Interviewer: How does a small helical binder grip a row of strands where an aromatic ring sits among charged and polar side chains? That is the problem posed by this site on a Bacillaceae acylphosphatase.

The target is: MKRKVHLFVEGHVQGVGFRHFTKNKADEMGISGWAKNLDNGSVEITAQGDESDIENFVTFVKNGASPSSRVDVCHINELEADENSRSVESFKTL

The 67-residue starting minibinder is: SEEEELRRRAAEEARRLIEELGGDKERPLNAFAGVLRELRGRYSEETLQRVWNVFFRVLERAEREAQ

In silico complex, binder last:
């Protein structure tokens, strides 16, 4: 069962490997999507994958994906899953 | 209730921010995150996340309609 989420992440999350570690975790889980640095220091994420994998991925992000990062706020929204999404799609840093 | 009023105001604020800041969703997102930062401490994180959900839903609908 596919699930897609949008995350808006605030904290100390830029310049600390956050997107890199997030991508590595997504790749391990077969999660497609992207993580993008925003001008205000936040990180925007979309992620699509199996429901249980998305649940674990969100917990991973909330806990501060990289050792030097700190997540203070993580806003979550559900998105409509893409019917054409395949496991071969990758997770990208933007 | 206070939460219902906050959710109503979030929808209105989303429409206002989309109108003022244009089609780039990053600017409305950043602006509303700032609004919630000012409310943090007055309301639970659970309440603020539900308020964010209302804002985001309006923003997403506007983005889809623009495409």
């Amino acid at each position: 069962m596919k699930r897609k989420v949008h995350l808006f992440v605030e904290g100390h999350v830029q310049g600390v490997g956050f997107r890199h570690f997030t991508k590595n975790k997504a790749d391990e889980m077969g999660i497609s999507g992207w993580a993008k640095n925003l001008d205000n220091g936040s990180v925007e994420i979309t992620a699509q994958g199996d429901e249980s994998d998305i649940e674990n991925f969100v917990t991973f992000v909330k806990n501060g994906a990289s050792p030097s990062s700190r997540v203070d706020v993580c806003h979550i929204n559900e998105l409509e899953a893409d019917e054409n999404s395949r496991s071969v799609e990758s997770f990208k840093t933007l | 209730s206070e939460e219902e009023e906050l959710r109503r105001r979030a929808a209105e604020e989303a429409r206002r921010l989309i109108e003022e800041l244009g089609g780039d969703k990053e600017r409305p997102l950043n602006a509303f995150a700032g609004v919630l930062r000012e409310l943090r401490g007055r309301y639970s994180e659970e309440t603020l996340q539900r308020v964010w959900n209302v804002f985001f839903r309006v923003l997403e609908r506007a983005e889809r309609e623009a495409q």

Designer: It has to cover the greasy patches while giving polar groups partners. Every structure here is computed, as is every verdict on whether binding rises, falls or holds.

Interviewer: Where does the E26Q variant land relative to the starting design?

Designer: On par, by prediction. In binder helix 2, E26 forms a salt bridge with target K36 but lies near the like-charged D39. Glutamine drops both interactions, keeping the contact with target L38 and the hydrogen bond to D39's backbone. Loss and relief may cancel, and the swap is left out.

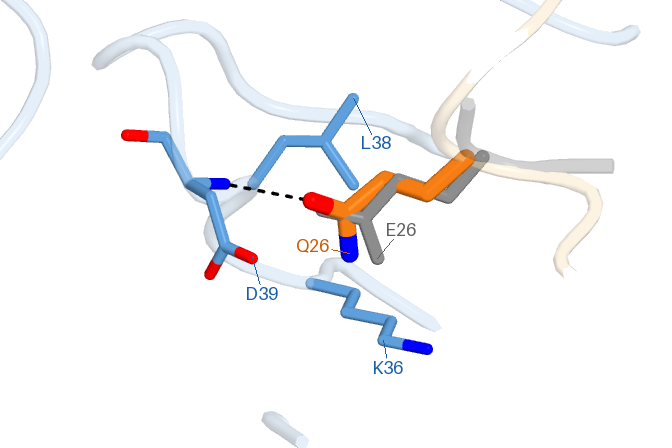
E26Q beside target K36, L38 and D39, with the old side chain gray, the new one orange and target residues blue. In every panel, a dashed line is a polar contact in that particular model; some don't hold up in repeat predictions, and the text doesn't count them.

Interviewer: Would moving to Q49N improve our hit?

Designer: Yes, a large predicted improvement. In helix 3, Q49 only grazes target C74 and H75. Asparagine settles against target I76 and hydrogen-bonds to its backbone, as binder N53 now does too. The shorter amide seems to have the reach this strand needs. This becomes the running best.

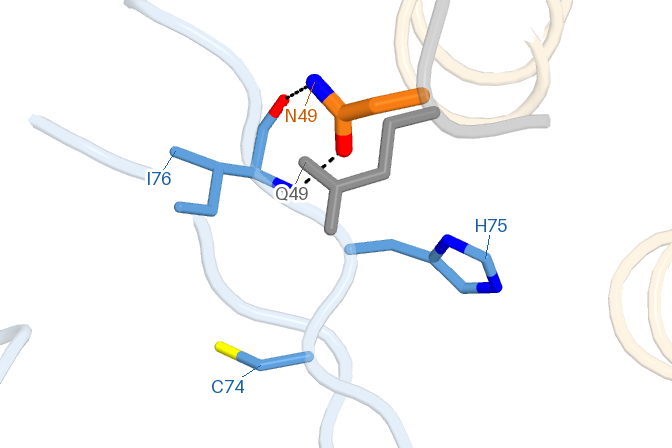
Q49N with target C74, H75 and I76.

Interviewer: What happens to binding with A33L?

Designer: It probably deteriorates sharply. A33, in helix 2, rests against target F8, and with leucine no reliable complex emerges. I infer that there is little room beside that ring.

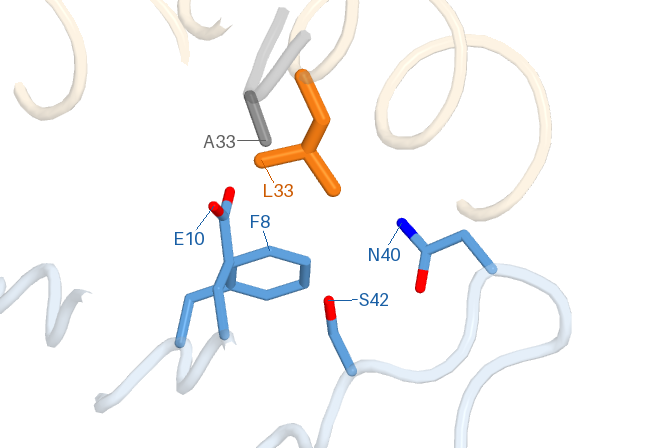
A33L with target F8, E10, N40 and S42.

Interviewer: Does E26Q+N49Q+F56K hurt or help?

Designer: It hurts badly in the prediction, leaving the binder's placement uncertain. It undoes the helpful asparagine and puts a charge where F56, in helix 3, lies against target H6, N77 and L79. Both are likelier causes than E26Q, which is neutral alone.

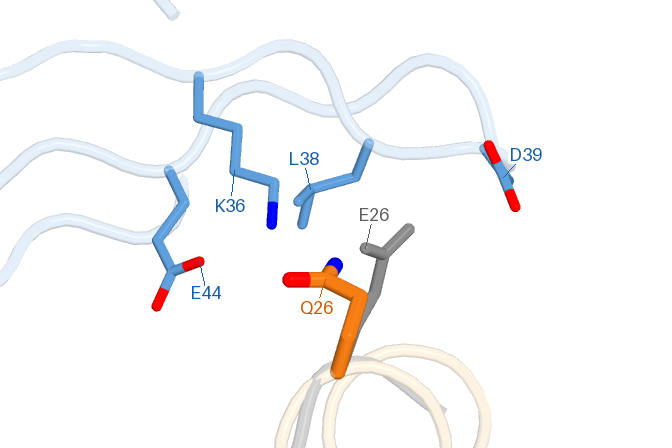
E26Q overlaid on the earlier complex, near target K36, L38, D39 and E44.

Interviewer: Where does E26Q+L29Q+N30I land relative to the running best?

Designer: Above it, as modelled. Q26 behaves as before. Q29 keeps leucine's contact with target F8 and adds hydrogen bonds to target H6 and E44. I30 still touches target N40 but gives up asparagine's hydrogen bond. An amide plausibly suits the polar rim around F8, though no single swap can take the credit. All three carry forward.

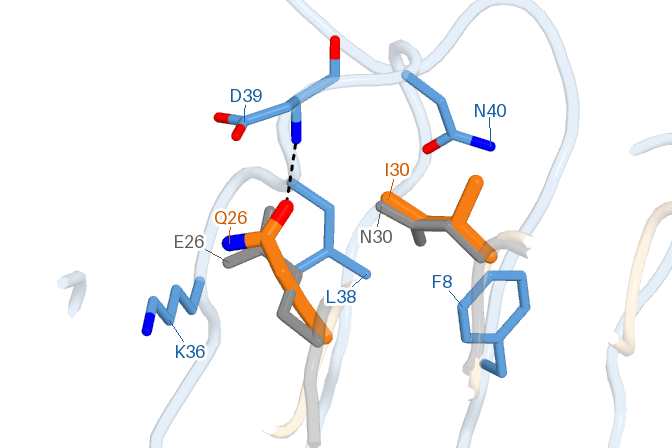
E26Q and N30I with target F8, K36, L38, D39 and N40.

Interviewer: Would N49V+W52D+N53T be an improvement?

Designer: No, a major predicted setback, with no dependable docking. Helix 3 loses both amides that bond to target I76, and a small charged group replaces the tryptophan covering target F8 and H75. Any of these could matter.

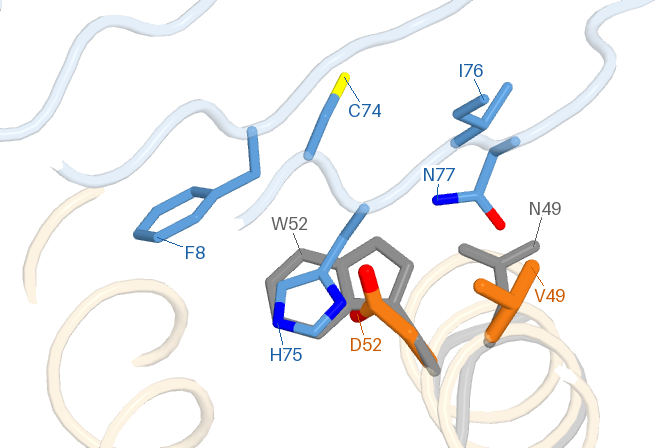
W52D and N49V overlaid on the earlier complex, near target F8, H75 and I76.

Interviewer: What happens with E60Q?

Designer: Binding probably stays level. Either side chain at this helix 3 position only brushes target L79, so the charge seems unimportant. Binder F56 loses its L79 contact at no evident cost. The running best stands.

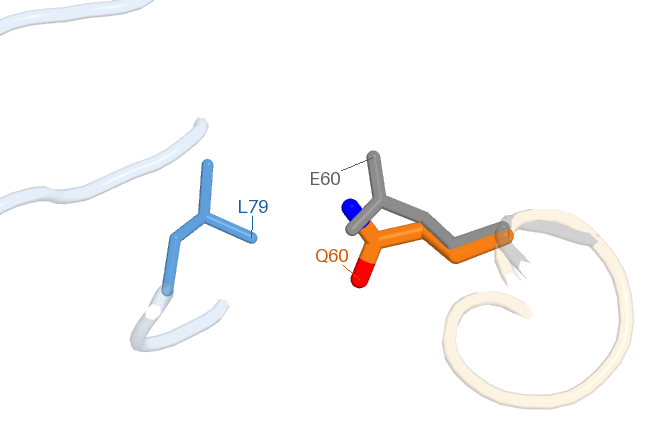
E60Q beside target L79.

Interviewer: Does I30Q+N49W+F56Q hurt or help?

Designer: It is predicted to hurt greatly, and the complex is unresolved. A bulky ring replaces the amide bonded to target I76, while polar side chains replace the nonpolar ones against target N40 and H6. Their effects can't be separated.

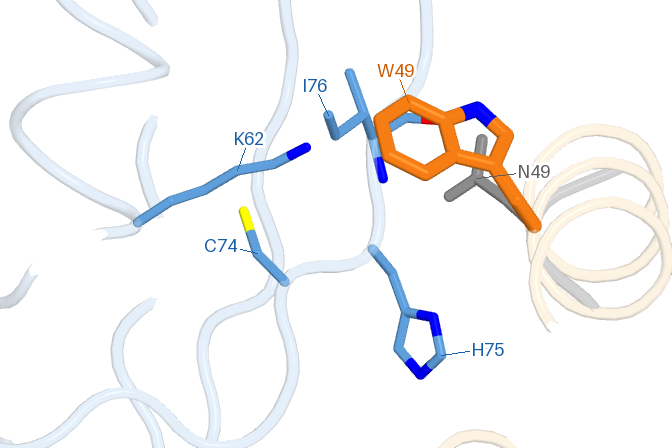
N49W overlaid on the earlier complex, near target K62, C74, H75 and I76.

Interviewer: Where does Q26E+I30K+A33G land?

Designer: Far below the running best, with no trustworthy computed arrangement. Negative charge returns near target D39, and lysine replaces the isoleucine against target N40. Glycine removes the methyl touching target F8 and may loosen the helix.

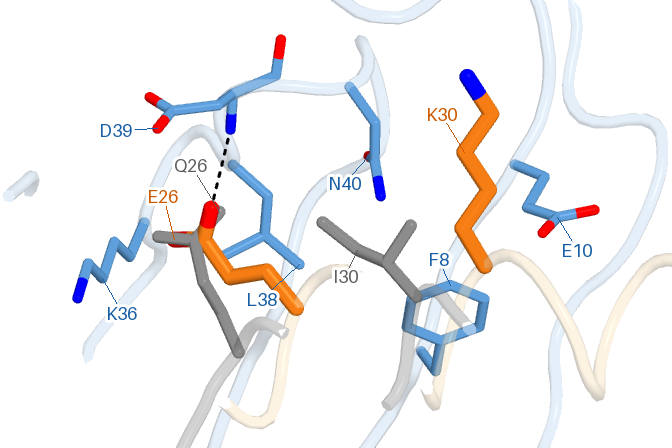
Q26E and I30K with target F8, K36, L38, D39 and N40.

Interviewer: Would A33K+L36T+R40T improve our hit?

Designer: No, a large setback is expected, and the fit is undefined. Lysine may crowd target F8, as leucine seems to. The threonines also shorten L36, which leans on target H75 from helix 2, and R40, which reaches target V73 from a loop.

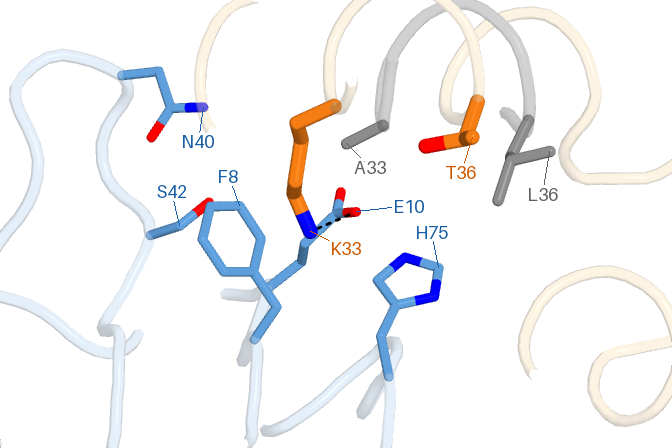
A33K and L36T with target F8, E10, N40 and H75.

Interviewer: What happens with N49I?

Designer: Binding probably deteriorates severely, and the binder finds no convincing seat. Isoleucine is close to asparagine in size, but its branched side chain cannot hydrogen-bond to target I76. Together with the glutamine result, this suggests that both polarity and length matter.

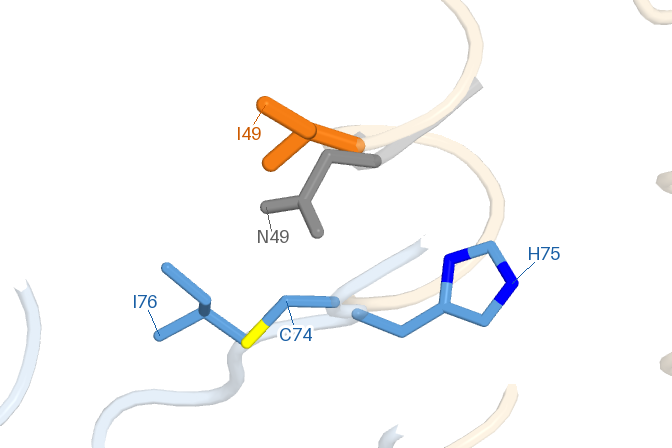
N49I overlaid on the earlier complex, near target C74, H75 and I76.

Interviewer: Does Q26R+I30Y+N49M hurt or help?

Designer: It hurts heavily by prediction, with no clear binding mode. Methionine lacks the amide for target I76, which may be explanation enough. The larger side chains facing target D39 and N40 can't be judged separately.

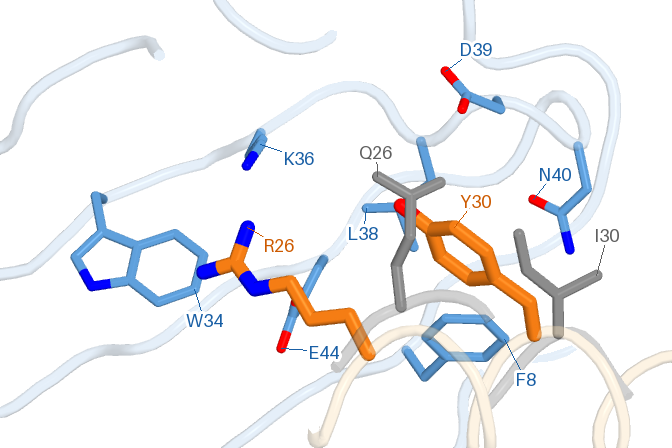
I30Y and Q26R with target F8, K36, L38, D39 and N40.

Interviewer: Where does R37L+R40Q+N53L land?

Designer: Far below, and its modelled position is unreliable. Leucines can make neither R37's salt bridge from helix 2 to target E10 nor N53's hydrogen bonds to target I76 and N77. The contact with target V73 is also at risk, so the cause is unclear.

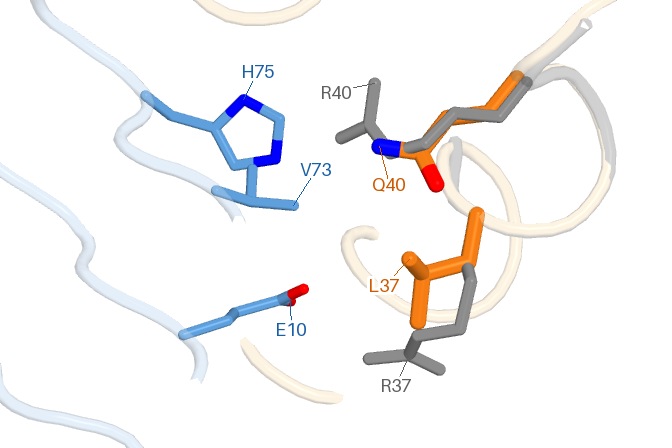
R40Q and R37L overlaid on the earlier complex, near target E10, V73 and H75.

Interviewer: Would E13A+P28I+E60Q be an improvement?

Designer: Yes, a predicted one, though the contacts don't explain it. Positions 13, in helix 1, and 28, in helix 2, make no lasting target contact before or after. Q60 still skims target L79, and binder L36 loses its contact with target H75. Alanine and the removal of proline might steady the helices, but that is conjecture. All three join the running best.

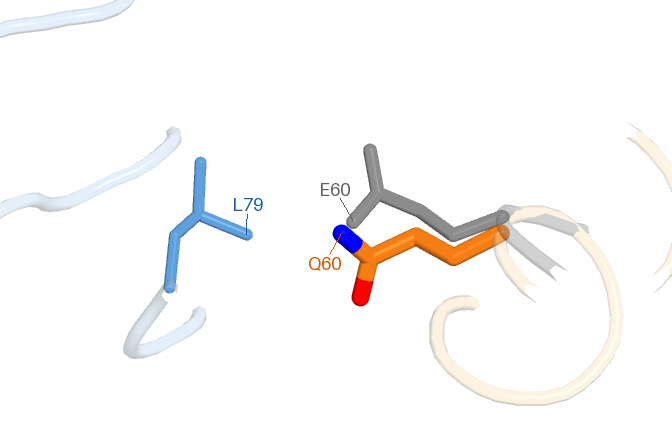
E60Q beside target L79.

Interviewer: What happens with I30Y+A33G+N49M?

Designer: Binding probably deteriorates steeply, with no credible complex. The amide for target I76 and the methyl against target F8 both go, while a large ring arrives by target N40. None is tested alone.

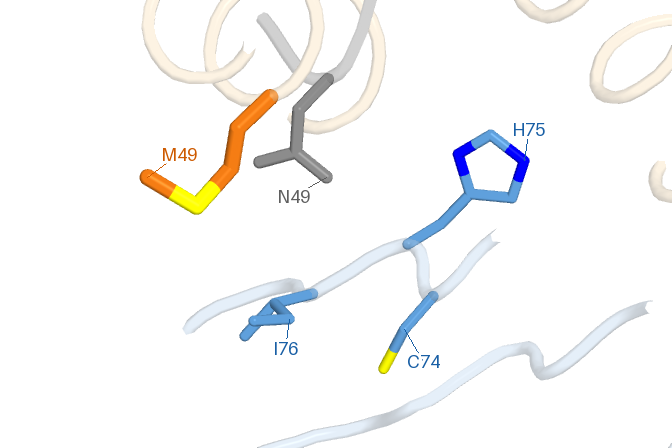
N49M with target C74, H75 and I76.

Interviewer: Does N49R+N53F+R57H hurt or help?

Designer: It is expected to hurt a great deal, and the docking is doubtful. R57, in helix 3, has no stable target contact, so I suspect the bulky replacements for the two asparagines bonded to target I76.

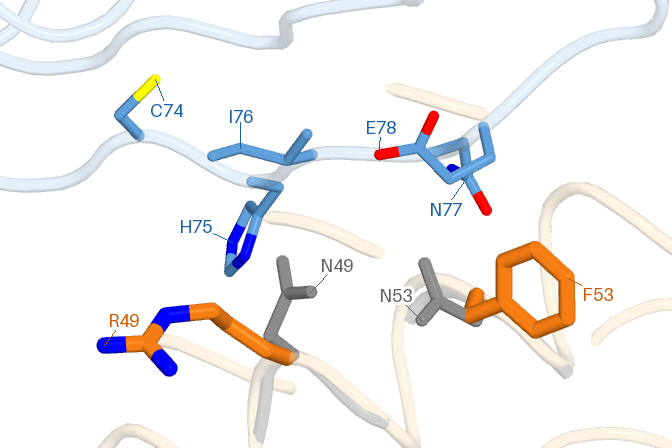
N53F and N49R overlaid on the earlier complex, near target H75, I76 and N77.

Interviewer: Where does R40H+N49H+F56L land?

Designer: Far below, with no settled geometry in the prediction. Histidine can hydrogen-bond, but at 49 its ring may not meet target I76 as the amide does. The side chains against target V73, H6 and N77 also shrink, which clouds the cause.

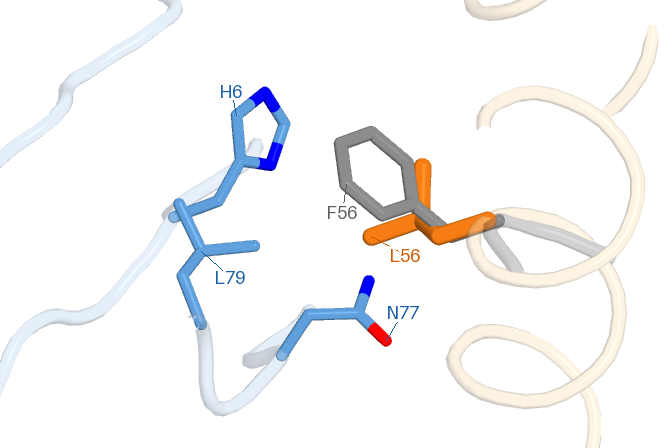
F56L overlaid on the earlier complex, near target H6, N77 and L79.

Interviewer: Would F56S improve our hit?

Designer: No, a predicted setback. Serine hydrogen-bonds to target N77 but loses the ring's contact with target H6. Binder N53 now just touches N77 instead of bonding to it, and binder L36 regains target H75. The new contacts apparently don't repay those losses.

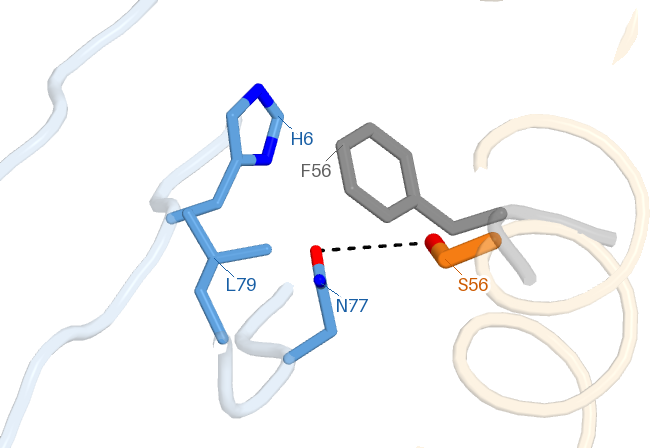
F56S with target H6, N77 and L79.

Interviewer: Which design comes out best overall?

Designer: The one carrying E13A+E26Q+P28I+L29Q+N30I+Q49N+E60Q. It is predicted to bind far better than the start, with a confidently modelled interface.

Its sequence is: SEEEELRRRAAEAARRLIEELGGDKQRIQIAFAGVLRELRGRYSEETLNRVWNVFFRVLQRAEREAQ

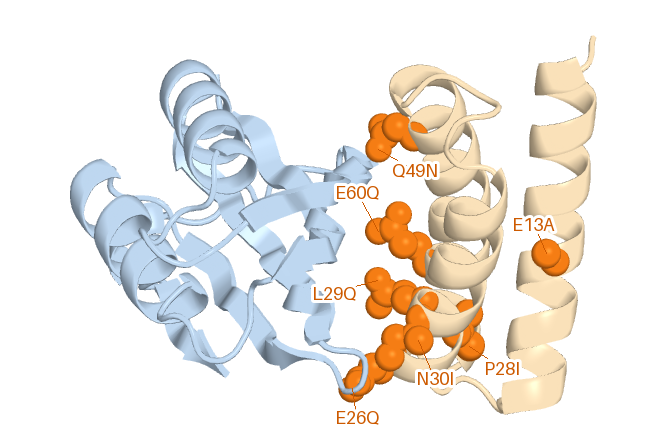
The final complex, with the target pale blue, the binder pale orange and side chains that differ from the start as orange spheres.

Interviewer: So what does this target want from a binder?

Designer: The predictions most clearly favor a short amide at binder position 49 for the backbone of target I76, small alanine at 33 against target F8, and phenylalanine at 56 over target H6 and N77. Single swaps support each.

The support for the rest is less direct. Binder N53 bonds to target I76 and N77, W52 covers F8 and H75, R37 pairs with E10, and R40 lies on V73. Along helix 2, the favored set is Q26 by target L38 and D39, Q29 touching F8 and bonding to E44, and I30 against N40.

The predictions argue against a longer or nonpolar side chain at 49, bulk at 33, and trading the ring at 56 for a small polar group.